# Fitting a minibinder to a WG repeat-containing protein

An open protein surface poses an awkward chemical problem: a binder must cover its greasy side chains while replacing the hydrogen bonds that nearby polar groups made with water. The site on this target, a WG repeat-containing protein from a Bacteroidales bacterium, mixed both kinds of chemistry across strands and loops.

Target sequence, possibly a single domain: MKNLTLFQNPTTYKFGFKDEEGNVVIDAVYDSCMEFSEGLAACSVDAKWGFIDESGKRVIAFDYFRVGSFRHGVAAINRNNSWGYIDRDGKYVIKPVYSLANDFRRDGDGNINAIVAKPDGCEMREYVIDGDGKVIDKL

Starting minibinder, 79 residues: MAELLGWEIRMYLLDDRNPRNPKFRYEYVPLAPNNTAPRPEVQSFFPFERDGRRYYRLLFMRGGDRFTSVDVPAERVLR

Structure prediction before any mutation:
């Protein structure tokens, strides 16, 4: 497994990835990219985000306004101004229903959870959800 | 104009063909030429009314797991 490093083409300003030896592995054709996380990297073309694998294959279609990184097998995504979560196959784990969504994390008790938010009138309410999307706390 | 973390955030209407779900783009202008703060990127928005005025609440990630917001009066949206 090679460590892939983000680089920007100095002429086109597009992003791609090089291996540890400086060889281009993924051509610089993306408007933006995040670093690889759990074997997938978020990238964008024409203001639409999706994910590629370490060979440069587009494994999750470039259909999202924004995305988070994969953490614990899921990633936050924004479609139509709502955040939800997808698995590595691009299938919804949690359909887009939130105004904000953090990456999942492991809490101090070892449980996988995320903080999400929804509007309630003029207020923003924050919730903790588990990996199945069940609300387990209100903040 | 909205301001956050040393940035001016300009909000442009891209598409209002679905008035329940308008689409915006955002331009970020540093308030000072030596601004070193990370650019705050809008994550989502929601509309609301207060005292008969319409606003868009822009939502941002604040460092760590917390969120912050800035309210923009609807008349300040550019085209």
């Amino acid at each position: 497994m090679k460590n892939l490093t983000l680089f920007q083409n100095p002429t086109t300003y597009k992003f791609g990835f090089k291996d540890e030896e400086g060889n281009v592995v993924i051509d610089a054709v993306y408007d933006s990219c995040m670093e690889f996380s759990e074997g997938l990297a978020a990238c964008s073309v024409d203001a639409k985000w999706g994910f590629i694998d370490e060979s440069g294959k587009r494994v999750i279609a470039f259909d999202y306004f924004r995305v988070g990184s994969f953490r614990h097998g899921v990633a936050a995504i924004n479609r139509n101004n709502s955040w939800g979560y997808i698995d590595r196959d691009g299938k919804y784990v949690i359909k887009p229903v939130y105004s904000l969504a953090n990456d999942f994390r492991r809490d101090g008790d070892g449980n996988i959870n995320a903080i999400v938010a929804k509007p309630d009138g003029c207020e923003m309410r924050e919730y903790v959800i588990d990996g199945d999307g069940k609300v387990i706390d209100k903040l | 104009m909205a301001e956050l973390l040393g940035w001016e955030i300009r909000m442009y209407l891209l598409d209002d063909r679905n008035p329940r779900n308008p689409k915006f783009r955002y331009e970020y202008v540093p308030l000072a030429p030596n601004n070193t703060a990370p650019r705050p990127e809008v994550q989502s928005f929601f509309p609301f009314e207060r005292d008969g005025r319409r606003y868009y609440r822009l939502l941002f990630m604040r460092g760590g797991d917390r969120f912050t917001s800035v309210d923009v009066p609807a008349e300040r949206v550019l085209r």

Every structure and every effect on binding described here was computed, and none was measured. Each mutant was made from the running best and compared with it.

## The Cys122 loop and the binder's fourth strand

The first mutant carried R57K, in the binder's fifth strand, where Arg57 hydrogen-bonded to the backbone of target Cys122. Predicted affinity increased greatly, and this became the running best. Lys57 kept the bond and also packed against target Glu123, while binder Gln43, Met61 and Arg66 gained contacts. The slimmer, flexible lysine may have fitted this loop more easily than a broad guanidinium group.

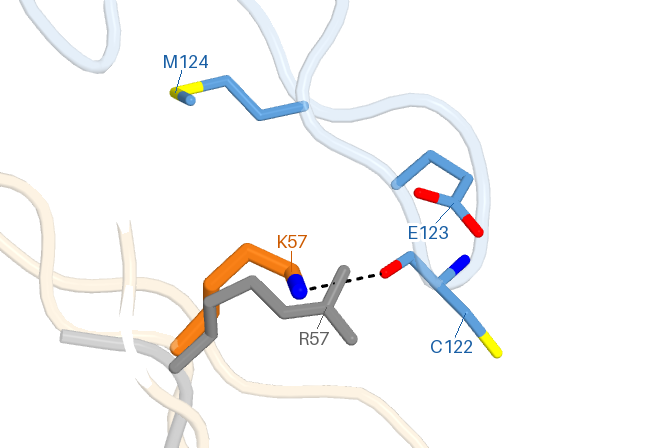
R57K beside target Cys122, Glu123 and Met124, with the old side chain gray, the new one orange and target residues blue. Only one of the repeated predictions is pictured each time, with dashes for its possible hydrogen bonds; the discussion ignores those that don't recur across predictions.

E3R and F45H came together. Binder Glu3, in the first strand, had no steady target contact; Phe45, in the fourth, packed on target Asn81 and bonded to it through the backbone. The mutant ranked worse. His45 kept both interactions, Arg3 made none, and binder Asn21 newly reached Asn81, so the contacts did not explain the decline or show which change caused it.

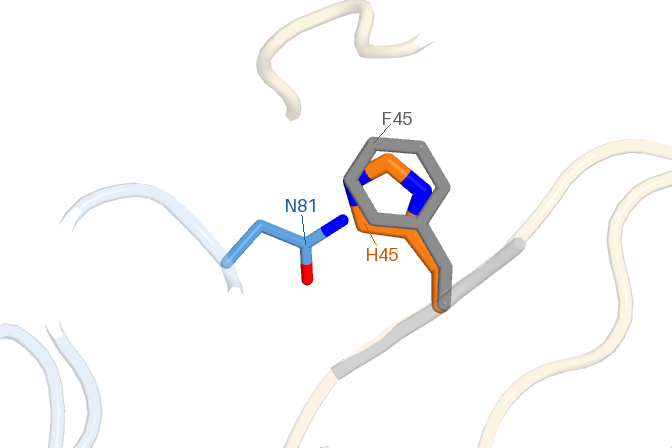
F45H next to target Asn81.

S44D replaced the neighbouring binder serine, which hydrogen-bonded to the backbone of target Ser99. It scored far below the running best, and the binder could not be placed on the target with confidence. A carboxylate is costly to strip of water and cannot donate a hydrogen bond as a hydroxyl can, so this spot probably favored a small, neutral group.

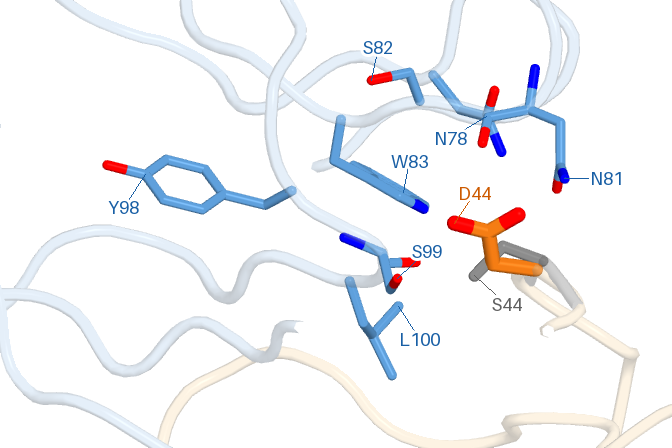
S44D laid onto the earlier pose, among target Asn78, Asn81, Trp83, Ser99 and Leu100.

## An outer loop and the fifth and sixth strands

A32D put a charge into a binder loop where Ala32 made no lasting contact with the target. Predicted affinity was essentially unchanged, and the change was not kept. Asp32 found no partner either, and presumably stayed in solvent.

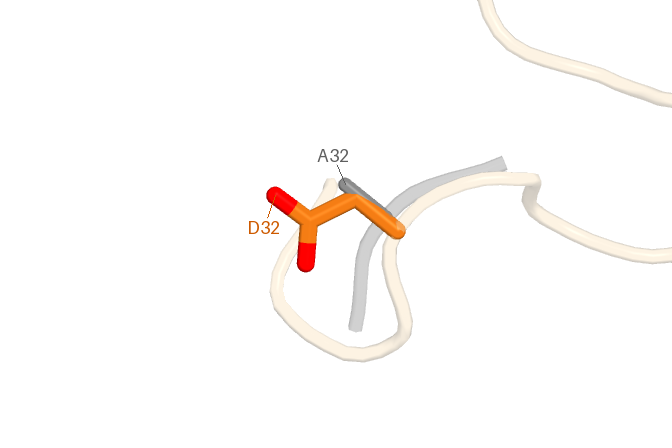
A32D, with no target residue near enough to draw.

M61K and R62A altered adjacent residues of the binder's fifth strand. Met61 lay against target Trp83 and Leu100, whereas Arg62 had no regular partner. The pair was predicted to strengthen binding, and both changes joined R57K in the running best. Lys61 still packed on Leu100 and added a hydrogen bond to the backbone of target Ala101, although the Trp83 contact and a backbone bond from binder Phe67 to target Glu126 disappeared. Lysine's hydrocarbon stem and polar tip plausibly suited this mixed patch, but Ala62, though clear of the target, may also have contributed.

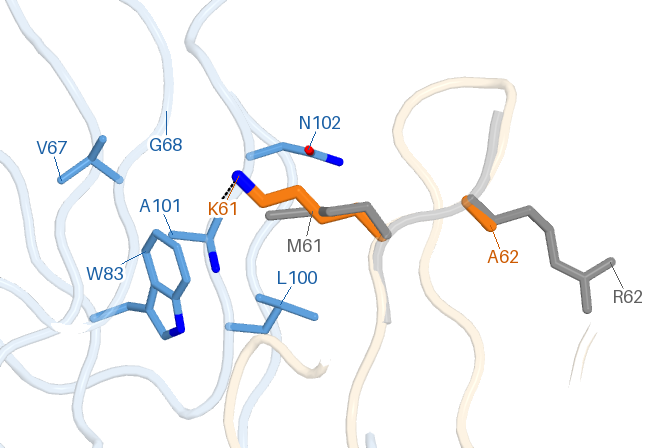
M61K and R62A, with target Trp83, Leu100, Ala101 and Asn102.

P73A removed a proline in the binder's sixth strand that did not steadily touch the target. The mutant ranked far worse. Ala73 also stayed clear, yet binder Lys57, Lys61 and Phe67 each lost a packing contact. Proline restricts the backbone, so it may have helped hold these strands in position.

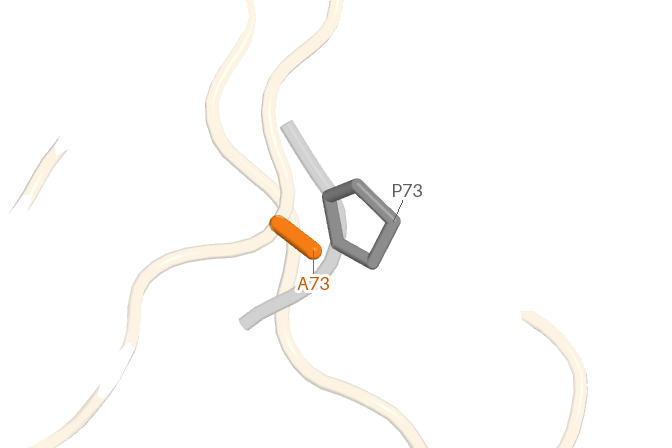
P73A with the old binder laid onto the new pose and no target residue in drawing range.

## Facing target Asn81 and Arg66

F45L exchanged the binder ring that rested on target Asn81 for a branched aliphatic group. Predicted affinity decreased. Leu45 preserved the backbone bond but not the packing, and contacts shifted elsewhere, including a new salt bridge from binder Lys57 to target Glu123. Hydrophobicity alone seemed insufficient; a broad, flat ring probably covered the asparagine better.

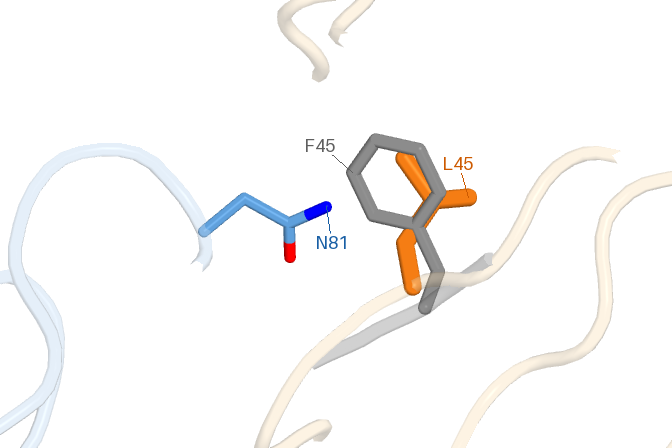
F45L beside target Asn81.

E41R reversed the charge of a binder loop residue that formed a salt bridge with target Arg66. This was predicted to destabilize the complex severely. Arg41 sat close to that same positive side chain, and the backbone bonds from binder Val42 to target Arg66 and binder Gln43 to target Asn78 were lost. Repulsion likely pushed this stretch out of place.

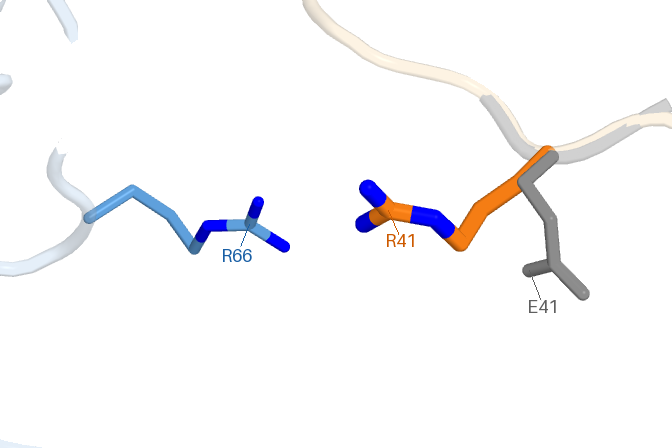
E41R near target Arg66, with the old binder laid onto the new pose.

F45H returned, now with R66K. Binder Phe45 contacted target Asn81, while the binder's own Arg66, in the sixth strand, formed a salt bridge with target Glu126 and packed on it and Leu139. The mutant scored far below the running best. The binder shifted, His45 lost steady contact, and Lys66 only grazed target Asp103. The earlier His45 mutant had suffered less, hinting that positive charge alone could not replace arginine, though neither mutant isolated one change.

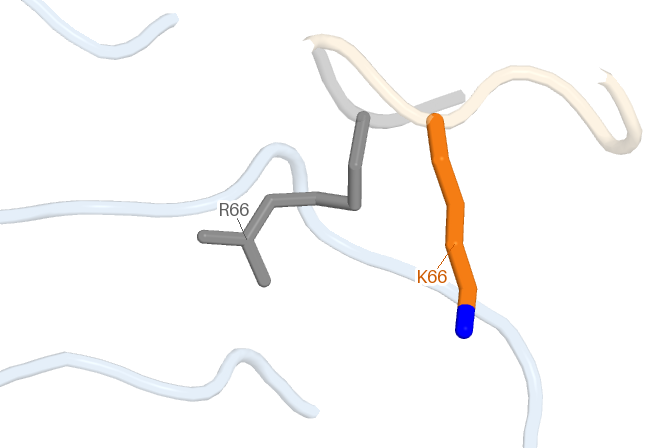
R66K with the old binder laid onto the new pose and no target residue close enough to show.

## The binder's N-terminal region

M1G and Y12H changed the binder's first residue and a tyrosine in its second strand, neither in steady contact with the target. The mutant ranked about level with the running best and was not carried forward. Gly1 and His12 likewise stayed off the interface, which probably explained the indifference.

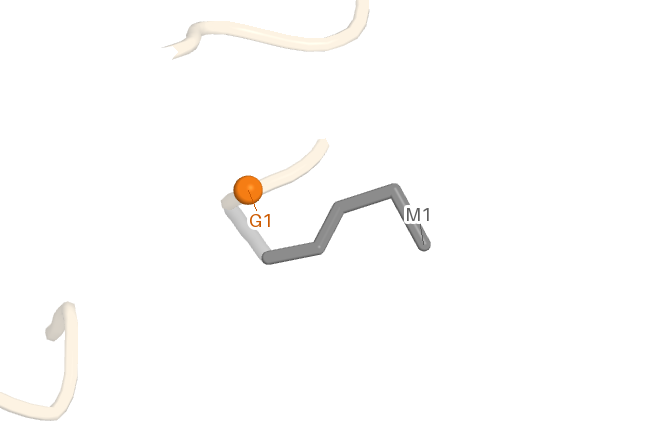
M1G, with no target residue nearby to draw.

## From Ser99 to Glu126 on the target

S44Q lengthened the binder side chain that bonded to the backbone of target Ser99. It was predicted to weaken binding sharply. Gln44 kept that bond, added bonds to target Asn81 and packed on Ser99 and Leu100, but binder Glu41, Val42 and Gln43 all lost interactions with target Arg66. The larger residue apparently won local contacts by displacing its neighbours. Together with the aspartate result, this suggested a space sized for serine.

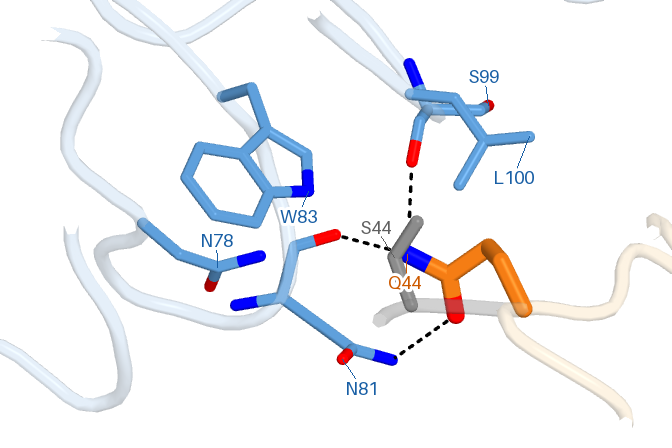
S44Q among target Asn78, Asn81, Trp83, Ser99 and Leu100.

F48I was combined with R66Q. Binder Phe48, in the fourth strand, packed on target Cys122, and binder Arg66 engaged target Glu126 and Leu139. Predicted affinity decreased steeply. Neither replacement held a target contact, and binder Lys57, Lys61 and Phe67 lost packing too. Neutral glutamine cannot form a salt bridge and isoleucine has less reach than phenylalanine, so either change could have been responsible.

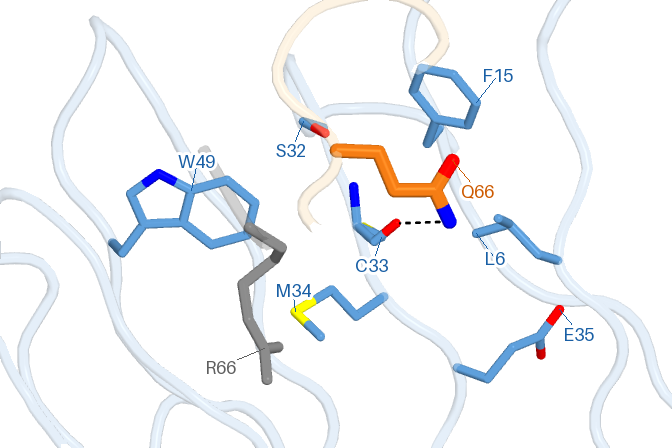
R66Q with the old binder laid onto the new pose, near target Leu6, Phe15, Cys33, Met34 and Trp49.

F48I appeared again alongside F46Y, altering the binder ring on target Cys122 and the one on target Pro119 and Met124. The mutant ranked far worse. Tyr46 retained only Met124, Ile48 had no steady contact, and binder Lys57 lost its bond to Cys122. The added hydroxyl may have fitted poorly against the nonpolar patch, but F48I was common to both of these mutants and might have accounted for much of the loss.

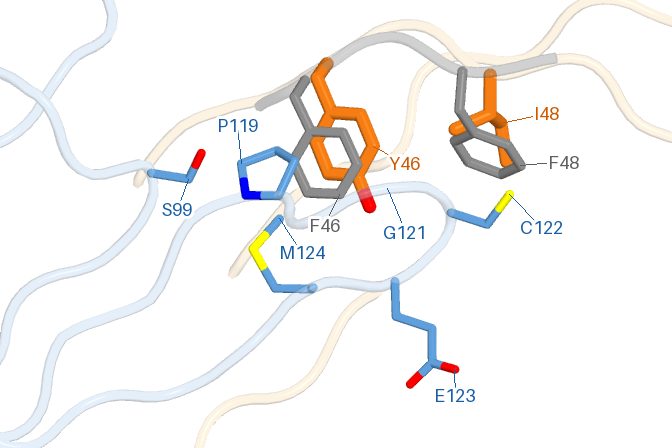
F46Y and F48I, with target Pro119, Cys122, Glu123 and Met124.

E49L and L59A followed. Binder Glu49, in the fourth strand, merely brushed target Cys122; Leu59, in the fifth, lay across target Ser99, Leu100 and Met124. The pair was predicted to destabilize the complex greatly. Leu49 remained marginal, Ala59 no longer reached Ser99, and binder Lys61 came off Leu100. A gap left by the smaller alanine was a plausible cause, although it was not tested alone.

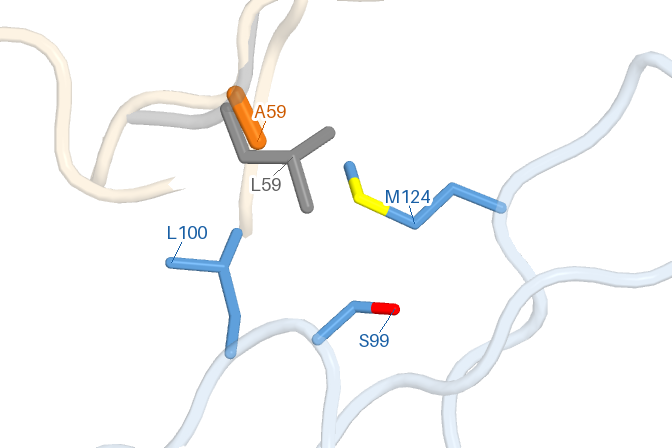
L59A over target Ser99, Leu100 and Met124.

F67W enlarged a ring in the binder's sixth strand that nestled among target Leu100, Ala101, Asn102, Ile115, Val116, Ala117, Met124 and Glu126. It scored below the running best. Trp67 gained a hydrogen bond to Asn102 but packed only on that residue and Leu100. The indole was probably too bulky to settle where the phenyl ring had sat.

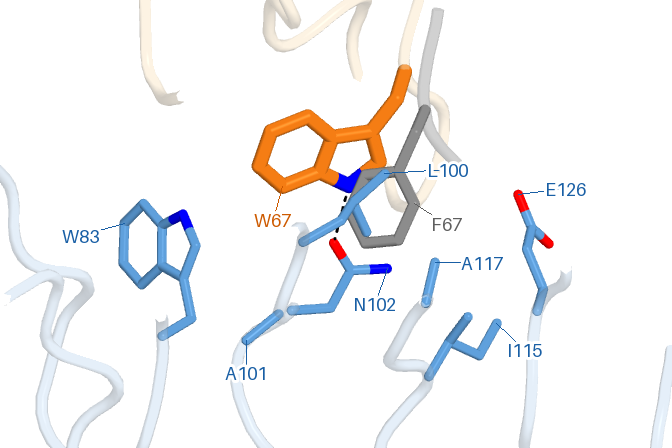
F67W among target Leu100, Ala101, Asn102, Ile115, Ala117 and Glu126.

## The Asn81 contact

F45Q placed an amide where binder Phe45 packed on target Asn81 and made a backbone bond to it. Predicted affinity decreased markedly. Gln45 kept the backbone bond and added another hydrogen bond to Asn81, but lost the packing, while binder Val42 and Gln43 lost contacts with target Arg66. Considering histidine, leucine and glutamine together, a large, nonpolar ring seemed to suit this position best.

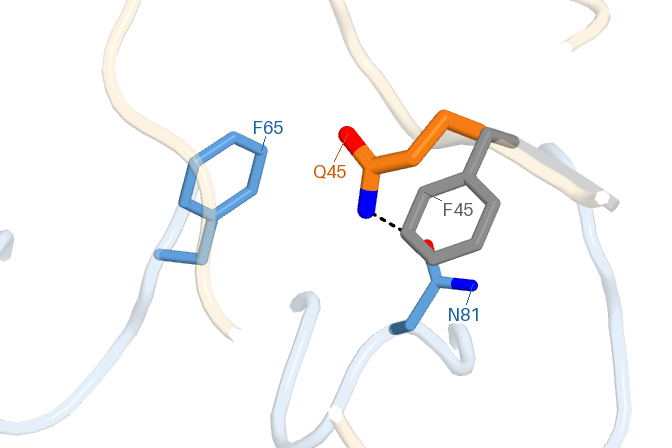
F45Q near target Phe65 and Asn81.

## What this target wants from a binder

The best design overall carried R57K, M61K and R62A. It ranked far better than the start, and its interface was predicted with confidence.

Final sequence: MAELLGWEIRMYLLDDRNPRNPKFRYEYVPLAPNNTAPRPEVQSFFPFERDGRRYYKLLFKAGGDRFTSVDVPAERVLR

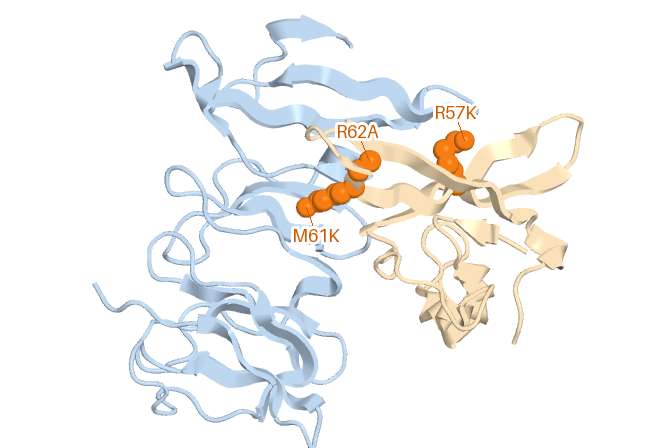
The final complex, with the target pale blue, the binder pale orange and side chains that differ from the start as orange spheres.

The predictions favored a close-fitting nonpolar centre, with binder Phe67 and Leu59 covering target Leu100 and Met124, and binder Phe46 and Phe48 against target Pro119 and Cys122. The evidence was most direct for Phe67, since the others were changed only in pairs.

Along the fourth strand, they favored a small, neutral serine at binder position 44 and phenylalanine at 45, with backbone bonds from binder residues 42, 43 and 45 anchoring that edge. Around the centre, they favored complementary charges: binder Glu41 opposite target Arg66 and, less certainly, binder Arg66 opposite target Glu126. Lysine suited binder position 57, and probably 61, by combining packing with a hydrogen bond to the target backbone.

The predictions argued against a positive charge facing target Arg66, extra bulk at binder positions 44 and 67, and trading close packing for an additional hydrogen bond. Changes at binder positions 1, 12 and 32 made little difference, but distance from the target was no guarantee of tolerance: the predictions strongly favored keeping binder Pro73.